Antibody variants against a nucleotidyltransferase

The target was a nucleotidyltransferase, with this sequence: MKRSFEDYLNDIMEAITAIEAFTMGMTKENFISDLKTVYATRKALEIIGEAAKKIPASFKNKHKEVPWKEIAGMRDVLVHEYFGVDLDVVWKTVQQDIPVLKSLFLRLLNNFKAE

The starting antibody Fv had these chains: VH: EVQLVESGGGLVQPGGSLRLSCAASGFTFSKRFMNWVRQAPGKGLEWVGEILKNLGKDTTHYAESVKGRFTISRDDSKNSLYLQMNSLKTEDTAVYYCARFPLYHSGYYTEDELMDPWGQGTTVTVSS VL: DIVMTQTPLSLSVTPGQPASISCKSSQSLKEVEGRTLLNWVLQKPGQSPQRLIYEISKRDSGVPDRFSGSGSGTDFTLKISRVEAEDVGVYYCMQLLGPPTFGQGTKLEIK

Here is the predicted structure of the unmutated complex.
Amino acid sequence: MKRSFEDYLNDIMEAITAIEAFTMGMTKENFISDLKTVYATRKALEIIGEAAKKIPASFKNKHKEVPWKEIAGMRDVLVHEYFGVDLDVVWKTVQQDIPVLKSLFLRLLNNFKAE
Amino acid sequence: EVQLVESGGGLVQPGGSLRLSCAASGFTFSKRFMNWVRQAPGKGLEWVGEILKNLGKDTTHYAESVKGRFTISRDDSKNSLYLQMNSLKTEDTAVYYCARFPLYHSGYYTEDELMDPWGQGTTVTVSS
Amino acid sequence: DIVMTQTPLSLSVTPGQPASISCKSSQSLKEVEGRTLLNWVLQKPGQSPQRLIYEISKRDSGVPDRFSGSGSGTDFTLKISRVEAEDVGVYYCMQLLGPPTFGQGTKLEIK
């Protein structure tokens, strides 16, 4: 069967959950020095952005509380092309924005299934 | 101590506009769903809308009864929440509360996030 | 939107007698991190709303143990084992899984 866009919502939630697991209990210093965790976290952020691009515009227009454009461009925001990866920005995104994204996508999944 | 204080209520004619303010203190304002809730005279509580900053963007969500007429905004430098009400109708007559509701995911930041402070309310009357 | 339906909408109770308020949600309120975001809010006469119970059954500070909440899925109940005069007011259930929504309210009065 074709993948539904609900599958992309679930992909986003799985990636969010993975980021939380990867970074659990870490300090910023631990994160920055743990190359494996840095790469895994960046990949999960990319997955979130790519899955968000595949969600239909009609659904996004119904859910303007979600910053769809910023989510889709997340990989580009986290990497400074001239200087490579800005790990401070990645860390702040994980600590400040990922919990809020989790809340937003849990709401979307609950509303989607209930309708 | 977490506090929310509303102001700006008053008497306004139908079709008019009014701007409500909510001064917040005692918590990290930028990480919260801030909400407006209203209560018409003799009626129950009705959610009006929410605002949240995420990925550098303020996003909002509104009840259908106010969509297109009301705008929620914030000023993080003043720890203030605003409700701009345009094209007011007599049905908008209510006490307006600002409220913070907890994020339901935040196991590592949660103790103060489980508090549900409500303000004291500000009264808006829309009549000829 | 998740619709919250309360019954009854009004209760008149003799002091010392129990009271029970039902709240039903239009969809199951799934757990988030082991927590179900179903709250009860009390609005006493002339006052702003204040949270009474959070996460189905947890009492806020200063709430007497005669108040108890229970339920799961779509069905939730607030019970007062012995109603006192200070308990008068309007009780609302609310959910925080999606954009907040409230039940219609149940007005508790003393006979």

All structures and binding effects described here were computed, and none was measured.

The first step was G to P at heavy-chain position 107, in CDR-H3, numbering sequentially along each chain. Introducing it increased the predicted affinity. The glycine had made no steady contact, and the proline only grazed target E20. Its neighbours, however, gained packing: heavy-chain Y108 against target V94 and Q95, and heavy-chain Y109 against target P99. Proline restricts the backbone, so it may have held the loop in a shape that presented those tyrosines. This variant became the parent sequence.

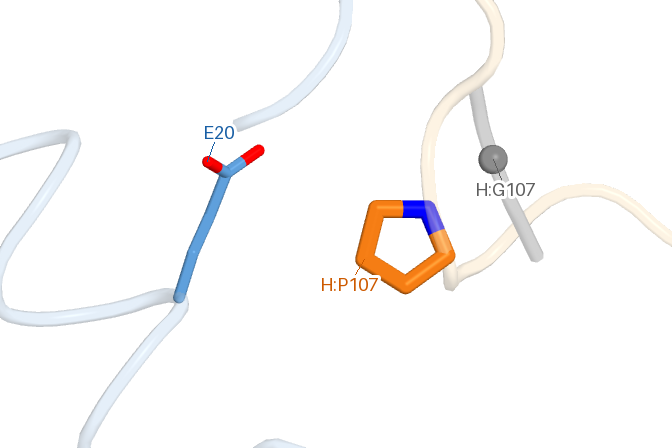
G to P at heavy-chain position 107, with the old residue in gray, the new one in orange and target E20 in blue. Dashes in these pictures mark polar contacts in a single prediction; the text follows the consensus of the predictions, so the two can differ.

Next came K to R at heavy-chain position 53, in CDR-H2. The computed verdict was neutral. Lysine had brushed target D97 and V100, and arginine brushed only V100. Elsewhere, target E20 gained packing from heavy-chain Y108 and lost a hydrogen bond to heavy-chain Y104. Exchanging positive side chains at such a light contact apparently mattered little, and the parent sequence stayed as it was.

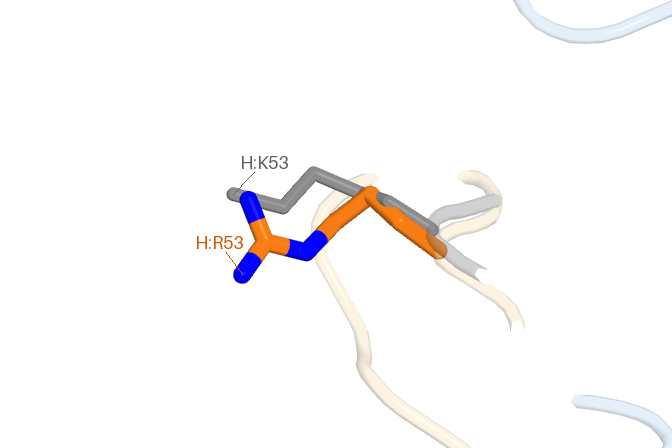
K to R at heavy-chain position 53.

With L to K at heavy-chain position 55, also in CDR-H2, the variant was expected to come out far behind the parent sequence. Leucine had rested against target E70, I71, M74, D97 and L101, with a hydrogen bond from its backbone to D97. The variant could not be placed reliably on the target. Despite the two acidic residues, this patch probably offered a largely nonpolar surface, where burying a charge would be costly. Leucine was kept.

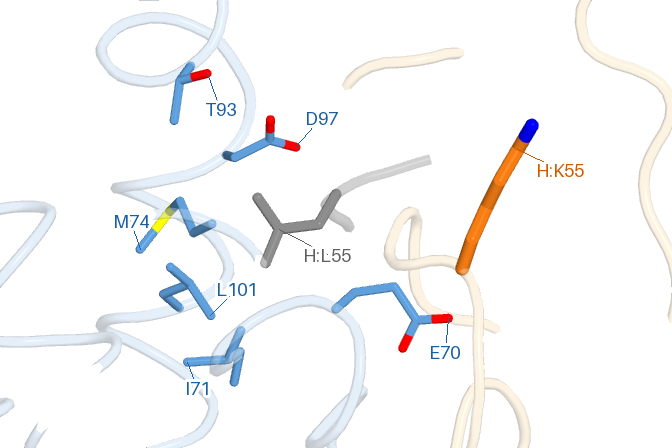
L to K at heavy-chain position 55, overlaid on the parent's pose, with target E70, I71, M74, D97 and L101.

The following step was Y to S at heavy-chain position 104, in CDR-H3. This variant's predicted affinity was roughly maintained. Tyrosine had hydrogen-bonded to target E20 and lain against P99 and K102, whereas serine only skimmed target S103 and L106. Heavy-chain L55 also lost its packing with target M74, and heavy-chain K57 its salt bridge to target E70. The contacts did not explain why these losses cost so little. The substitution was not carried forward.

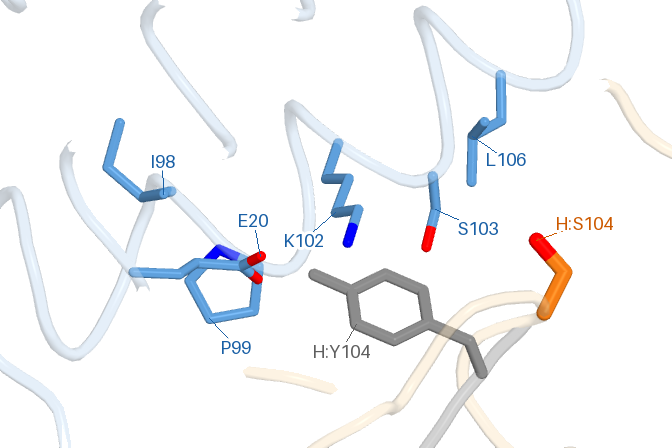
Y to S at heavy-chain position 104, with target E20, P99, K102, S103 and L106.

Introducing L to R at heavy-chain position 55 greatly decreased the predicted affinity. Where leucine had nestled among target I71, M74 and L101, arginine yielded no dependable binding arrangement. It could in principle have paired with target E70 or D97, but like lysine it seemed a poor replacement for hydrophobic packing. The parent sequence stood.

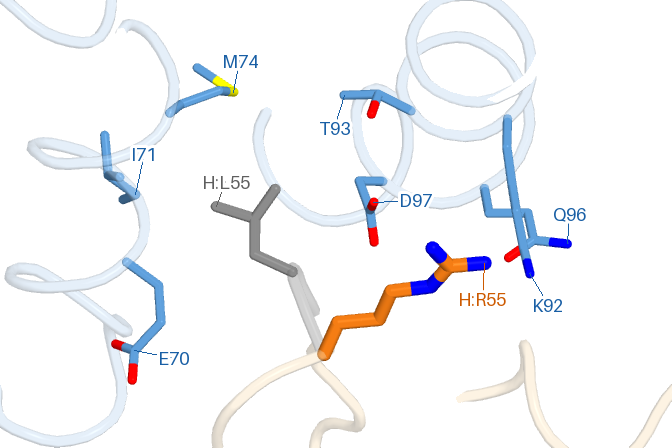
L to R at heavy-chain position 55, overlaid on the parent's pose, with target E70, I71, M74, T93 and D97.

For Y to W at heavy-chain position 108, in CDR-H3, the computed verdict was a loss. Tyrosine had hydrogen-bonded to target T23 and leaned on target V94, Q95 and P99. The variant's placement was uncertain, so its contacts could not be read. Tryptophan is larger and lacks the hydroxyl, and either difference might have spoiled the fit. Tyrosine stayed.

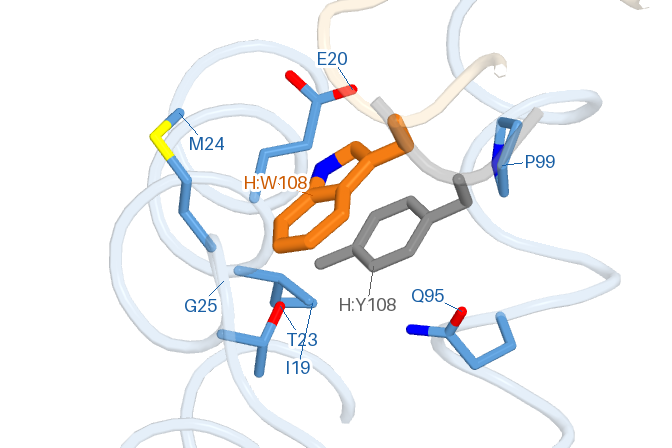
Y to W at heavy-chain position 108, with target I19, E20, T23, Q95 and P99.

Then came L to D at heavy-chain position 55, which was expected to fall far behind the parent sequence if tested. No trustworthy model of the complex emerged. Aspartate would have given up leucine's nonpolar contacts while bringing a negative charge near target E70 and D97. With both signs of charge faring badly, the likely requirement here was a hydrophobic side chain, and leucine again remained.

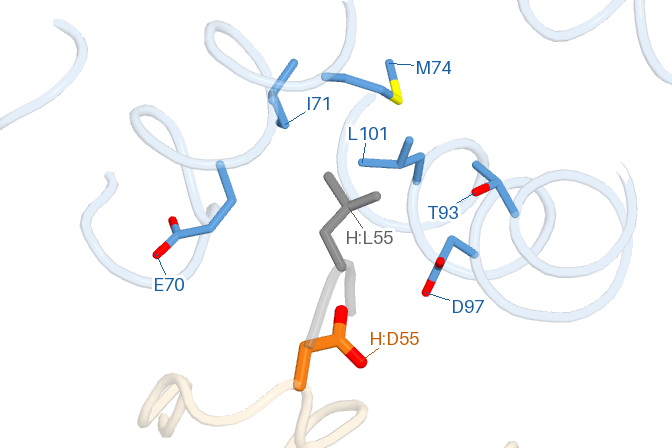
L to D at heavy-chain position 55, overlaid on the parent's pose, with target E70, I71, M74, D97 and L101.

With L to Y at heavy-chain position 52, in CDR-H2, the variant's modelled affinity decreased sharply. Leucine had sat against target V100 and L104, one helical turn apart. The tyrosine variant had no convincing placement, perhaps because its long, rigid ring and polar tip did not suit that small nonpolar patch. It was set aside.

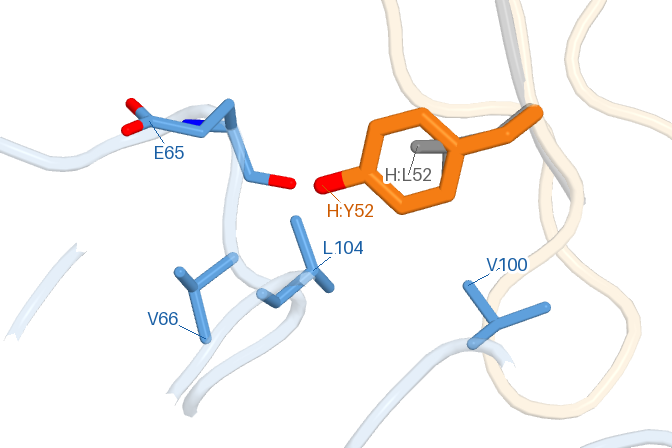
L to Y at heavy-chain position 52, overlaid on the parent's pose, with target E65, V66, V100 and L104.

Introducing E to L at heavy-chain position 50, in the same loop, lowered the predicted affinity by a wide margin. Glutamate had formed a salt bridge with target R107. The variant's contacts were unresolved, but leucine cannot supply that negative charge, so it probably left the arginine without its partner. The parent sequence kept glutamate.

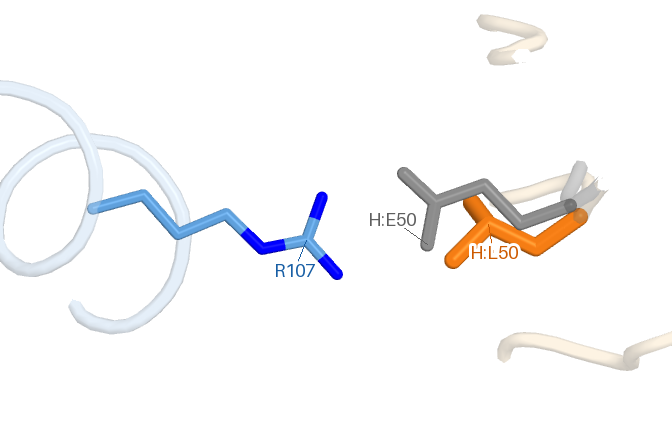
E to L at heavy-chain position 50, overlaid on the parent's pose, with target R107.

The next substitution was F to L at heavy-chain position 33, in CDR-H1. The verdict was a predicted loss. Phenylalanine had pressed against target S103, while the leucine variant could not be positioned with confidence. Both side chains are hydrophobic, which suggested that the broad, flat ring itself was useful. Phenylalanine was retained.

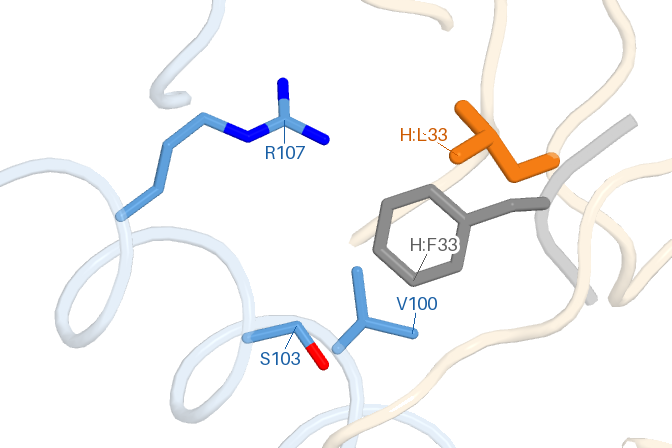
F to L at heavy-chain position 33, with target V100, S103 and R107.

A step from L to I at heavy-chain position 52 was expected to come out ahead of the parent sequence. Leucine's packing against target V100 and L104 gave way to lighter contacts with target E65, V100, L104 and R107. Those contacts alone did not account for the gain. Isoleucine has the same size but branches closer to the backbone, a shape that may have fitted better. It joined heavy-chain P107 in the parent sequence.

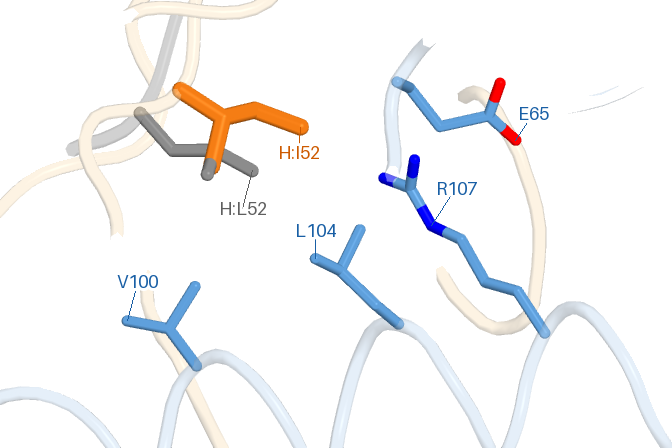
L to I at heavy-chain position 52, with target E65, V100, L104 and R107.

With I to K at heavy-chain position 52, the variant's predicted affinity dropped steeply. Isoleucine had lightly touched those four target residues, and lysine gave no reliable structure to compare. Although target E65 was nearby, a positive charge was probably unwelcome beside target V100, L104 and R107. Together with the tyrosine result, this pointed to a compact aliphatic residue. Isoleucine stayed.

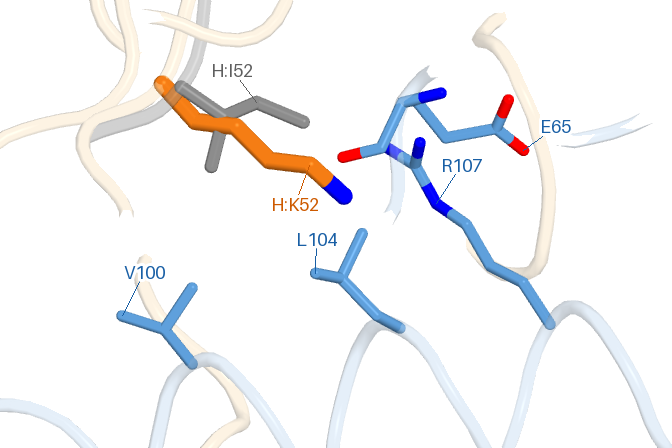
I to K at heavy-chain position 52, overlaid on the parent's pose, with target E65, V100, L104 and R107.

Introducing H to L at heavy-chain position 105, in CDR-H3, left the predicted affinity about unchanged. Histidine had lain against target K102 and L106 and made a backbone hydrogen bond to K102, whereas leucine made no lasting contact. Those interactions evidently added little on balance. The parent sequence kept histidine.

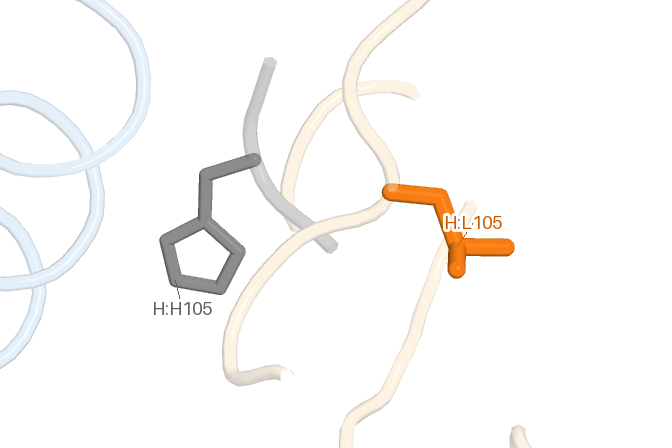
H to L at heavy-chain position 105, with the parent overlaid on the variant's pose.

For N to L at heavy-chain position 54, in CDR-H2, the computed verdict was a gain. Asparagine had contacted target P67, V100 and L101 and hydrogen-bonded to both the backbone and the side chain of target D97. Leucine gave up those bonds but packed against all four residues. Heavy-chain Y104 also gained packing with target S103, and heavy-chain Y108 with target P99. In such nonpolar surroundings, burying a hydrophobic side chain was plausibly worth more than the hydrogen bonds. This substitution was carried forward.

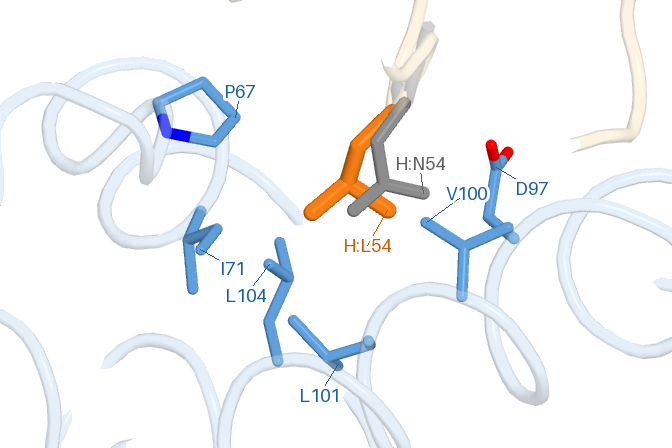
N to L at heavy-chain position 54, with target P67, I71, D97, V100, L101 and L104.

The best design overall thus carried three heavy-chain substitutions: G to P at position 107, L to I at position 52 and N to L at position 54. It was predicted to bind far better than the start, with moderate confidence in its modelled interface.

Its sequence was: VH: EVQLVESGGGLVQPGGSLRLSCAASGFTFSKRFMNWVRQAPGKGLEWVGEIIKLLGKDTTHYAESVKGRFTISRDDSKNSLYLQMNSLKTEDTAVYYCARFPLYHSPYYTEDELMDPWGQGTTVTVSS VL: DIVMTQTPLSLSVTPGQPASISCKSSQSLKEVEGRTLLNWVLQKPGQSPQRLIYEISKRDSGVPDRFSGSGSGTDFTLKISRVEAEDVGVYYCMQLLGPPTFGQGTKLEIK

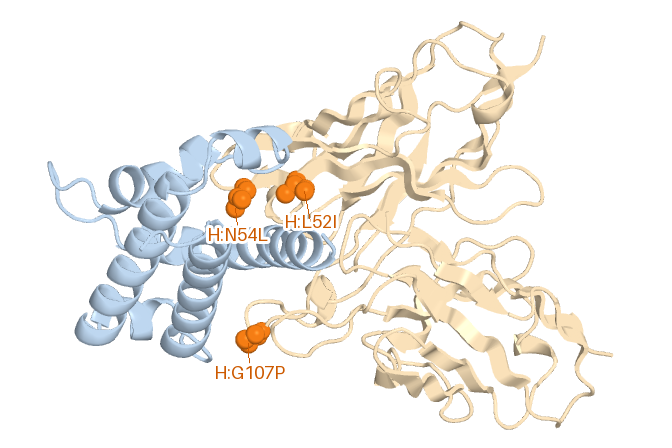
The final complex, with the target in pale blue, the antibody in pale orange and the side chains that differ from the start as orange spheres.

So what did this target want from a binder? Above all, the predictions favored aliphatic side chains in CDR-H2, against the surface formed by target P67, I71, M74, V100, L101 and L104: isoleucine at heavy-chain position 52 and leucine at 54 and 55. Around that core they favored heavy-chain E50 paired with target R107, and the aromatic ring of heavy-chain F33 over target S103. In CDR-H3 they favored proline at position 107, probably for loop shape, and tyrosine at 108 for both packing and hydrogen bonding. Heavy-chain positions 53, 104 and 105 each tolerated the one substitution tried. Light-chain E33 formed a modelled salt bridge with target K102, but no step probed the light chain.

What the predictions disfavored in the heavy chain was a charge of either sign at position 55, a bulky ring or positive charge at 52, loss of the acid at 50, leucine at 33 and tryptophan at 108.